Target, UPF0358 protein BAMEG_4202 from Bacillus anthracis: MASETVSNHQEKALALLQADAEKILRLIKVQMDHLTMPQCPLYEEVLDTQMFGLSREVDFAVRLGLIAEEQGKVMLGELERELSALHEAFTNKQQ

Starting nanobody, numbered sequentially along the chain: DVQLVESGGGLVQPGGSLRLSCAASGFTSSTYAMGWFRQAPGKEREFIGAINARGTITWYAYSEKGRFTISRDNSKNTLYLQMNSLRPEDTAVYYCAAMRWAAFVGSGVDYWGQGTLVTVSS

Here is the predicted structure of the unmutated complex.
Amino acid sequence: MASETVSNHQEKALALLQADAEKILRLIKVQMDHLTMPQCPLYEEVLDTQMFGLSREVDFAVRLGLIAEEQGKVMLGELERELSALHEAFTNKQQ
Amino acid sequence: DVQLVESGGGLVQPGGSLRLSCAASGFTSSTYAMGWFRQAPGKEREFIGAINARGTITWYAYSEKGRFTISRDNSKNTLYLQMNSLRPEDTAVYYCAAMRWAAFVGSGVDYWGQGTLVTVSS
């Protein structure tokens, strides 16, 4: 059995990572909702930077044994699919 | 098939510079983030830095402190690492990696190169 201390940190780490992932998802949704508005090029760089940051947090948590590798892959994979959908929507928006 | 091939490694004196290249084939590298890792003898593999798919943003491990520069040329499917002010502790095998947007976790890297040896010694 995991100790109380280890289990507590595991739950906290997952919650923090999920909160950070949800922030990125909200940024993606905002961009998706405003496809008809002029886009600032910095949004793409912001999203790339946020994804990179989350990936480093996930790597840290996996290396400490706080989450499983598969949990990190699922979380990042869900965001990658949303980002791909956003990029496709931008590419297809030609008026 | 998919291949990442590093080149440019070798023996260099302390304070010297070296430019590593990573040639990608068998996939469209411009849709991947790419990065460099290194592994010194007896140590765990260490993240050096990464560049986004478009090549507009780079990220570096804090310990590199501006000595290393990552760039890419998507028309050539090639990633670069410029290393300046080299020190003996930079001696390692340097690996190129390709990853979808966010997979800097070891098992999340999609493709690894075989590595190129850099030796910094007088």

Every structure and binding outcome described here was computed, and none was measured.

V105I, in CDR3, was predicted to bind about as well as the starting design, which remained the template. The valine had rested against the target's V58 and D59, whereas the isoleucine touched only D59. The extra carbon found no new partner.

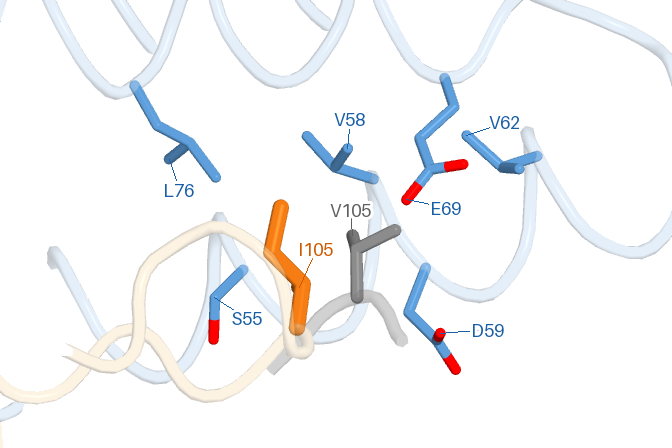
V105I beside target V58 and D59, with the old side chain in gray, the new one in orange and target residues in blue. Each close-up shows one of several predicted models, with close polar atoms joined by dashes; only those that persist from model to model count as bonds in the text.

The CDR1 substitution T31R left predicted binding essentially unchanged and was not kept. Neither threonine nor arginine made lasting contact with the target. Elsewhere, the binder's W101 exchanged its contact with target L83 for one with F52 and a backbone hydrogen bond to E80, with no evident net benefit.

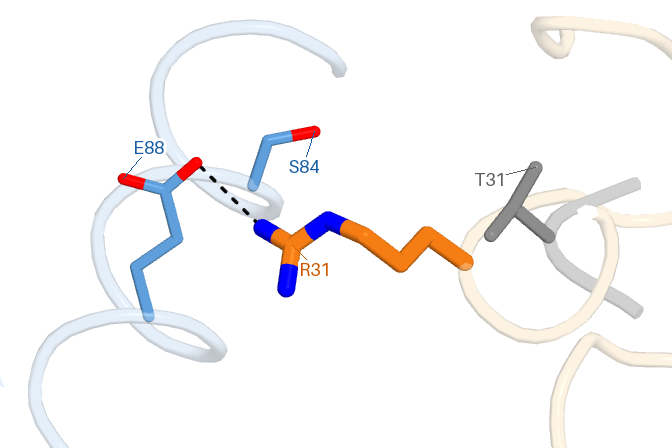
T31R with target residues S84 and E88.

W101L, in CDR3, was disfavored by the calculation. The tryptophan had lain against the target's M51, E80 and L83, and with leucine the nanobody could not be placed reliably. Leucine is also hydrophobic, so the position probably depended on the breadth or flatness of an aromatic ring.

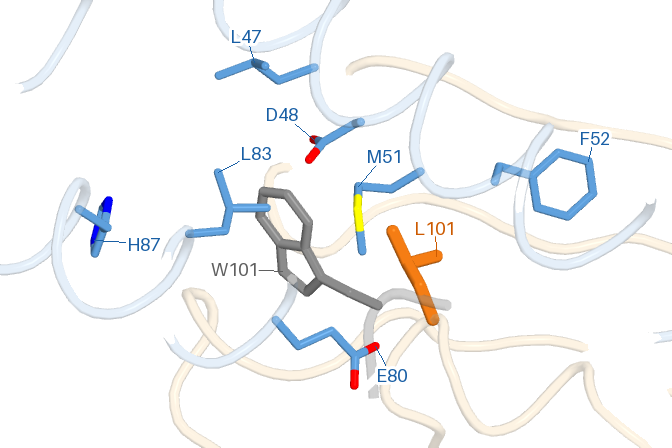
W101L among target residues including M51, E80 and L83.

The N52L variant, altered in CDR2, was predicted to bind worse. The asparagine had touched the target's D48 and hydrogen-bonded to it, while the variant had no well-defined binding position. A leucine side chain cannot donate that bond and was probably a poor neighbor for the carboxylate.

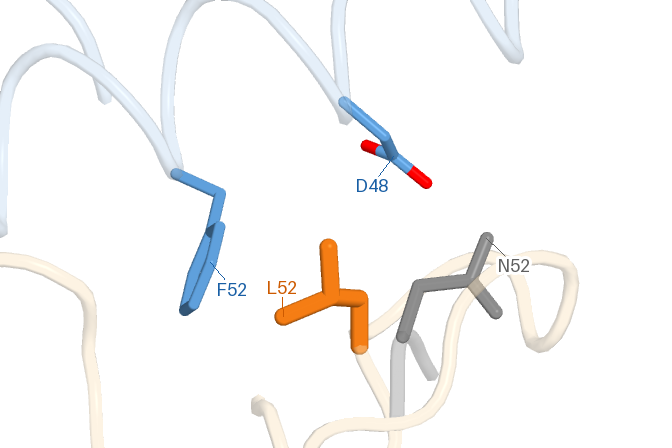
N52L with target residues D48 and F52.

A102P, in CDR3, was favored by the calculation and became the template. The alanine had contacted target L76 and made a backbone hydrogen bond to E80. Proline instead sat against target D48 and M51, with a hydrogen bond between its backbone and that of F52. The binder's W101 gained a hydrogen bond to target S84, and its V105 lost target V58. Proline restricts the backbone and has no amide hydrogen, which may have settled the loop into a better-fitting arrangement.

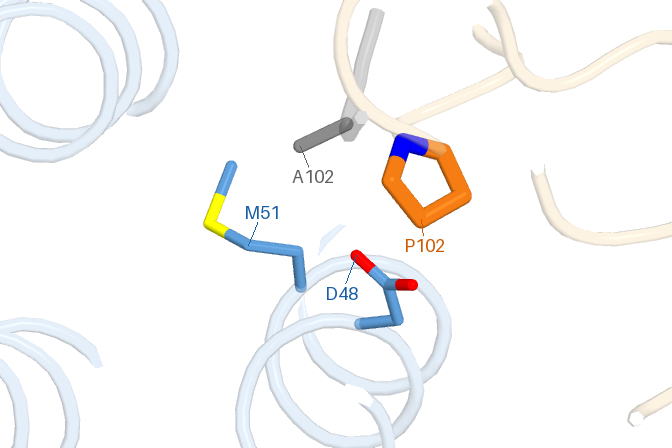
A102P near target D48 and M51, with the old binder laid onto the new pose.

With T56M in CDR2, the nanobody was predicted to bind worse than the new template. The threonine had hydrogen-bonded to target E45, which methionine only grazed. The binder's P102 also lost target M51, although its framework F47 gained target R56. A short hydrogen-bond donor seemed to suit this acidic spot better than a long nonpolar chain.

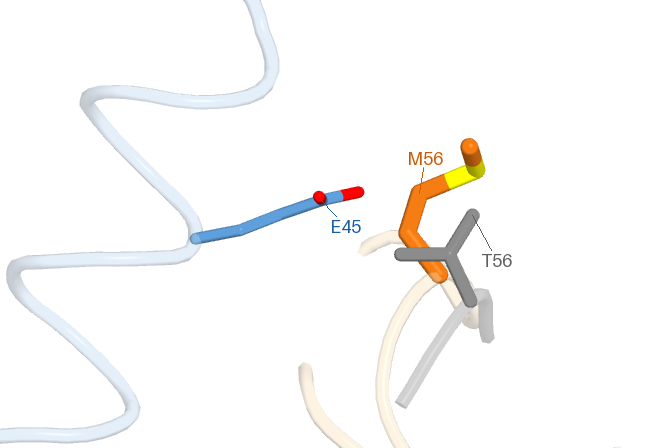
T56M beside target E45.

The calculation disfavored W101T. In the template, the tryptophan had spread across target E80, L83, S84 and H87 and hydrogen-bonded to S84. Threonine reached only E80 and L83, and the binder's neighboring P102 and A103 lost target M51 and L76, respectively. As with leucine, a smaller, nonaromatic side chain appeared unable to stand in for the ring.

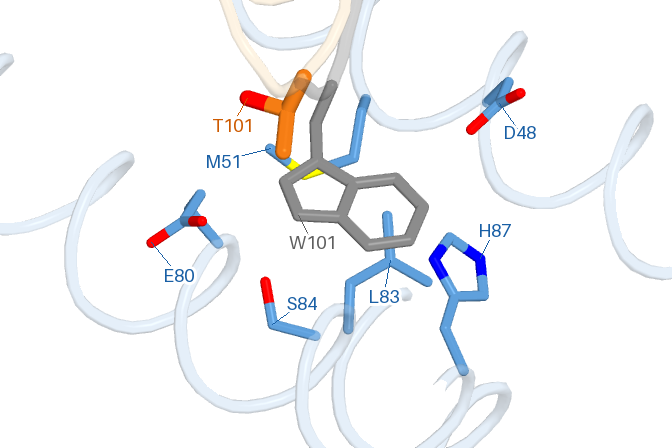
W101T with target residues including E80, L83, S84 and H87.

P102L was predicted to bind much worse. Where proline had fitted against target D48 and M51 and shared a backbone hydrogen bond with F52, leucine gave no dependable model of the complex. Proline's advantage over alanine therefore probably came from its compact ring or backbone constraint, since added nonpolar bulk alone did not reproduce it.

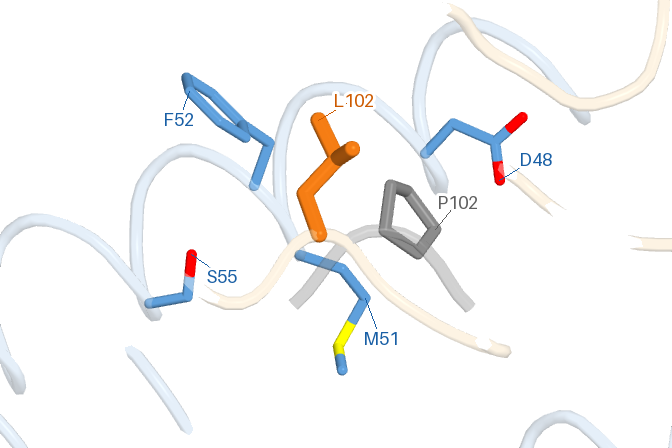
P102L laid onto the earlier design's pose, with target D48, M51, F52 and S55.

S107A, further along CDR3, was strongly disfavored by the calculation. The serine had only brushed target E69 and K73, yet without its hydroxyl the placement of the nanobody became uncertain. Such faint contacts did not explain the size of the loss.

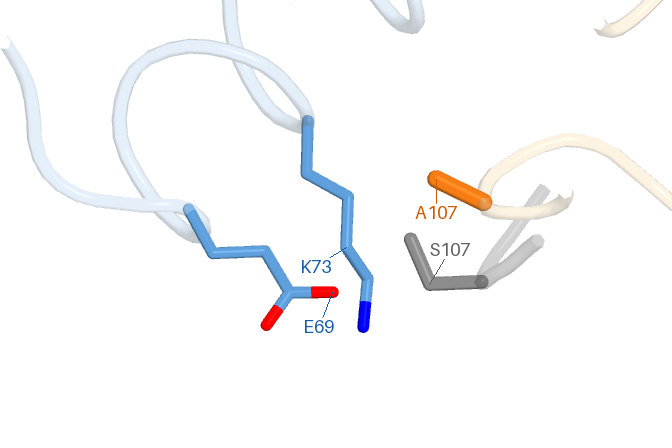
S107A laid onto the earlier design's pose, beside target E69 and K73.

The CDR3 variant A103R was predicted to bind worse. Alanine had rested on target L76, whereas arginine lay against E80 and formed a salt bridge with it. Meanwhile, the binder's W101 lost its hydrogen bond to target S84, and its P102 lost target M51. The new charge pair apparently did not repay the disturbance to the rest of the loop.

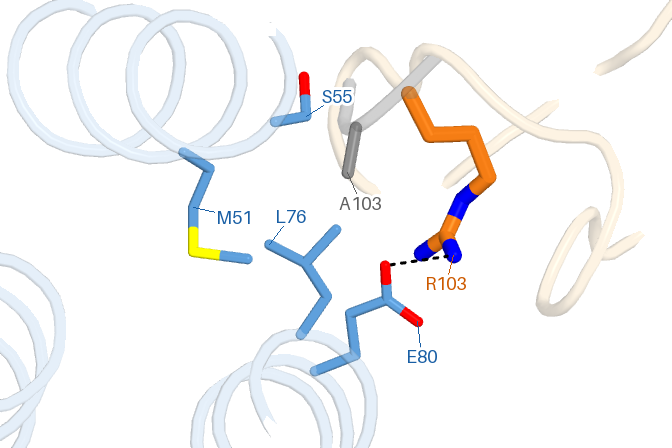
A103R among target M51, S55, L76 and E80.

W59L/A103G, spanning CDR2 and CDR3, was predicted to bind far worse. The tryptophan had covered target D48, T49 and F52, and the alanine had touched L76. No reliable complex emerged for the variant. Losing the aromatic surface or loosening the loop with glycine could each have been responsible, and the two effects could not be separated.

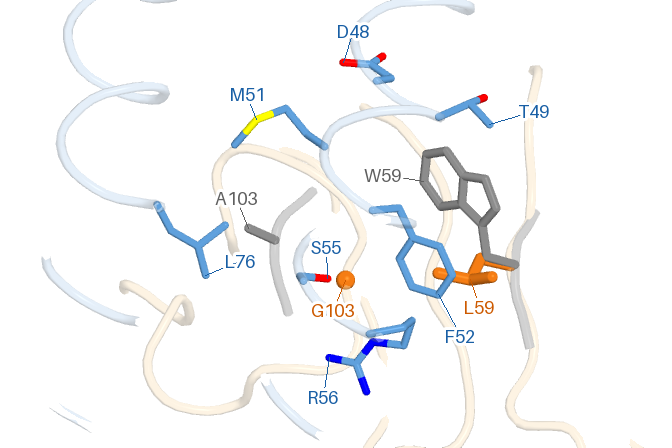
W59L/A103G laid onto the earlier design's pose, with target residues including D48, T49, F52 and L76.

The calculation strongly disfavored R54L in CDR2. The arginine had touched target P41 and formed a salt bridge with E44, and the leucine variant found no convincing position on the target. Removing a positive charge that faced an acidic stretch of helix was the likely cause.

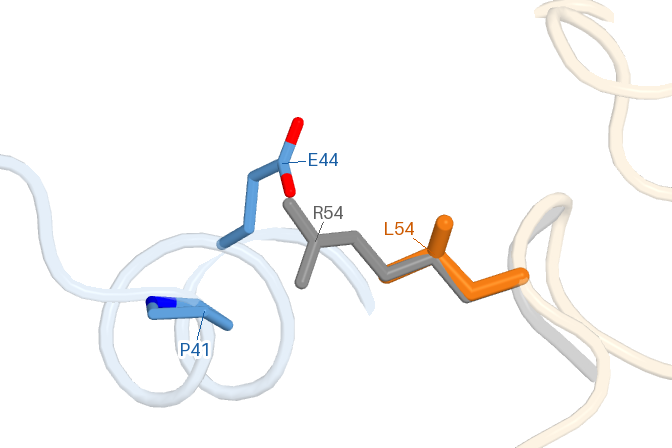
R54L laid onto the earlier design's pose, near target P41 and E44.

A103L was neither favored nor disfavored by the calculation, so the template kept its alanine. Leucine preserved the contact with target L76 and extended to M51, S55 and E80, while the binder's F47 gained target R56. There was evidently room for a larger nonpolar side chain, but wider contact did not translate into better predicted binding.

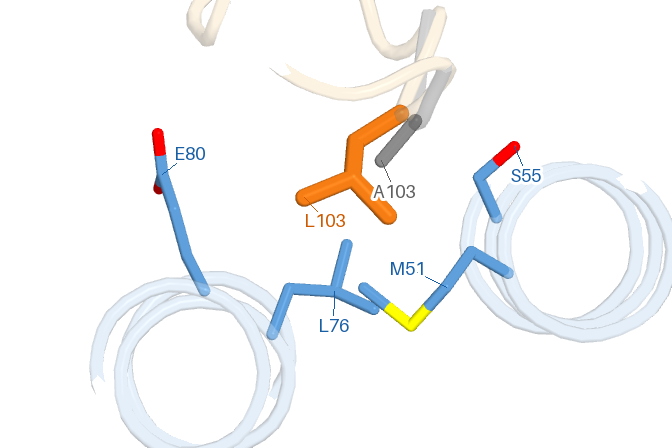
A103L among target M51, S55, L76 and E80.

With F104N in CDR3, the design was predicted to bind much worse. The phenylalanine's contact in the template had been a backbone hydrogen bond to target R56, and the variant could not be positioned with confidence. Asparagine could in principle make the same bond, so that contact did not explain the result. The ring, which had lain against target F52 and S55 in the starting design, may have helped shape the loop.

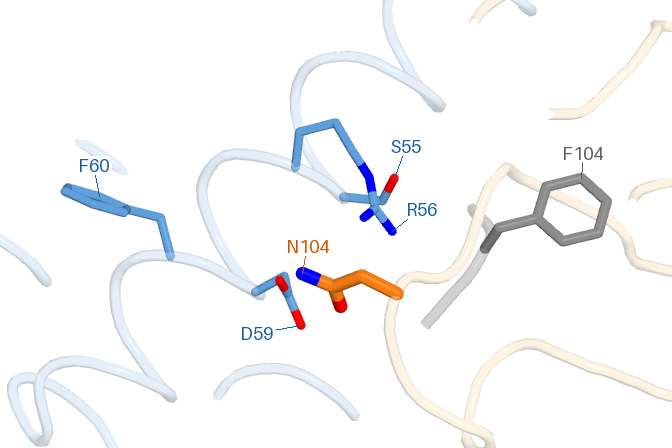
F104N laid onto the earlier design's pose, with target S55, R56, D59 and F60.

P102R was heavily disfavored by the calculation. Proline's fit against target D48, M51 and F52 gave way to a poorly defined complex, even though D48 offered arginine a possible charge partner. Together with alanine and leucine, this suggested a specific preference for proline's geometry.

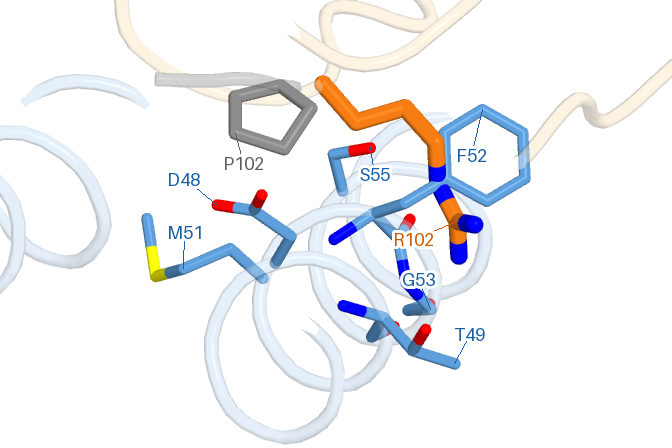
P102R laid onto the earlier design's pose, with target residues including D48, M51 and F52.

V105T was predicted to bind better and joined A102P in the template. Threonine touched target S55 just as valine had, and the gains lay elsewhere: the binder's F47 met target R56, while its R100 and S107 hydrogen-bonded to target H87 and E69, respectively. Threonine keeps valine's branched shape but replaces a methyl with a hydroxyl. That may have suited these polar surroundings in a way the earlier isoleucine did not, although the hydroxyl itself showed no hydrogen bond to the target.

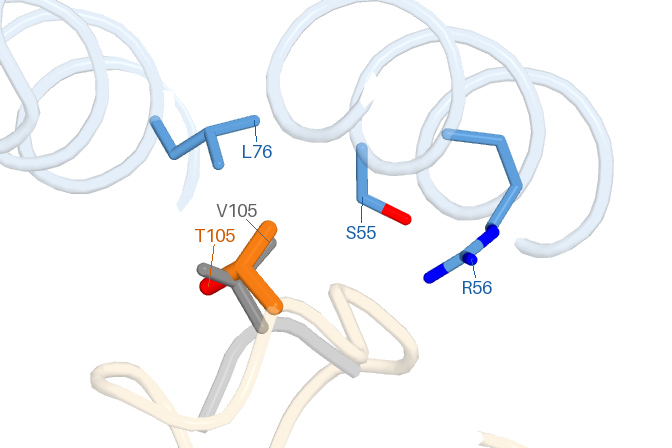
V105T with target S55, R56 and L76.

Against this template, A103S was disfavored by the calculation. Alanine's contact with target L76 was replaced by a glancing approach to E80, and the nanobody shifted on the target. The binder's R54 and R100 gained salt bridges to target E45 and E88, and its W59 a hydrogen bond to T49. However, its F47, R100 and W101 lost target R56, H87 and L83, respectively. Taken with arginine and leucine, serine pointed to a preference for a nonpolar side chain beside target L76.

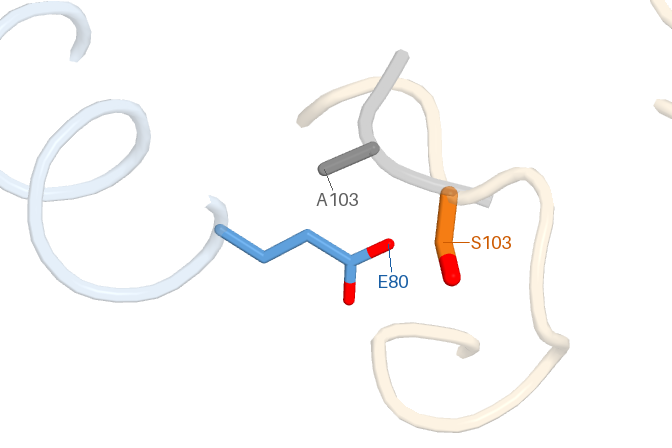
A103S near target E80, with the old binder laid onto the new pose.

R100P, in CDR3, was predicted to bind far worse. Arginine's hydrogen bond to target H87 disappeared, and proline scarcely reached S84. The adjacent binder W101 lost its contact with target S84 and its hydrogen bonds to S84 and the E80 backbone. New contacts from binder W101 and T105 to target D48 and L76 did not compensate. The constraint that seemed helpful at binder position 102 probably distorted the loop here.

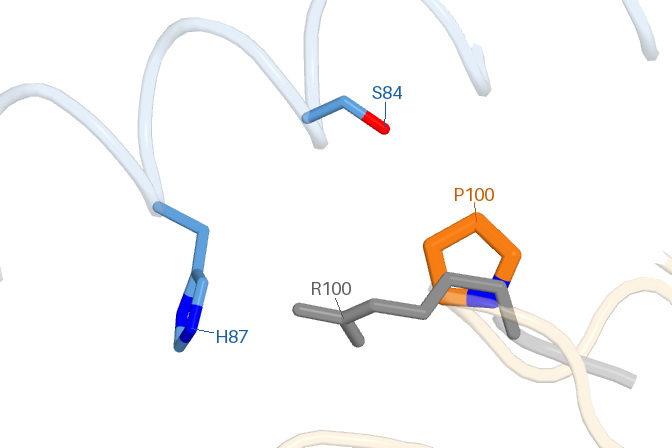
R100P with target S84 and H87.

The calculation favored A53R/W101Y, and both substitutions entered the template. In CDR2, the alanine had had no stable partner, whereas arginine lay against target H87 and hydrogen-bonded to it. In CDR3, tyrosine contacted target M51 and E80, giving up tryptophan's hydrogen bonds and its reach to L83, S84 and H87. The binder's R100 moved from target H87 to E80 and its P102 from target M51 to F52, while its F104 gained target S55 and its F47 lost target R56. The new arginine may have taken over H87 while tyrosine preserved an aromatic surface, but neither substitution was tested alone.

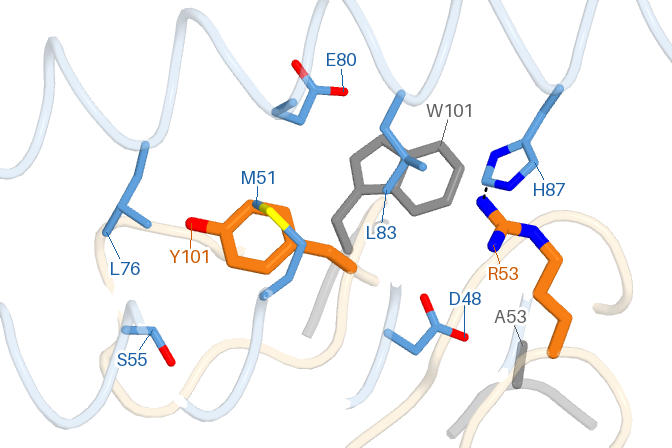
A53R/W101Y with target residues including M51, E80, L83 and H87.

The best design overall, A53R/W101Y/A102P/V105T, was predicted to bind far better than the starting nanobody and had a confidently modelled interface: DVQLVESGGGLVQPGGSLRLSCAASGFTSSTYAMGWFRQAPGKEREFIGAINRRGTITWYAYSEKGRFTISRDNSKNTLYLQMNSLRPEDTAVYYCAAMRYPAFTGSGVDYWGQGTLVTVSS

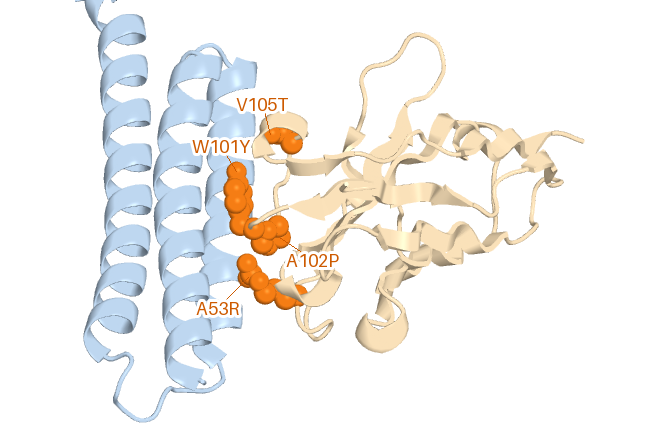
The whole final complex, with the target in pale blue, the binder in pale orange and side chains that differ from the start as orange spheres.

On this helical, largely acidic surface, the predictions favored a binder that covered target M51 and F52 with rings and met the surrounding polar residues with positive charges and hydrogen-bond donors. In CDR2, that meant arginine at 54 for target E44 and a short donor such as threonine at 56 for E45, which binder I57 also touched. Asparagine was preferred to leucine at binder position 52. The binder's W59 covered target D48, T49 and F52, with framework F47 also on F52, and its R53 reached target H87. Neither position 59 nor 53 was varied alone.

In CDR3, the predictions favored arginine over proline at 100, an aromatic residue at 101, proline at 102, alanine or leucine at 103, phenylalanine at 104, threonine at 105 and serine at 107. The binder's D110 remained close to the like charge of target E80, a possible repulsion that went untested. The calculation disfavored replacing the polar contacts of CDR2 or the hydroxyl at 107 with nonpolar groups, removing the rings at 101, 102 or 104, and placing a polar or charged side chain at 103, even when new salt bridges resulted.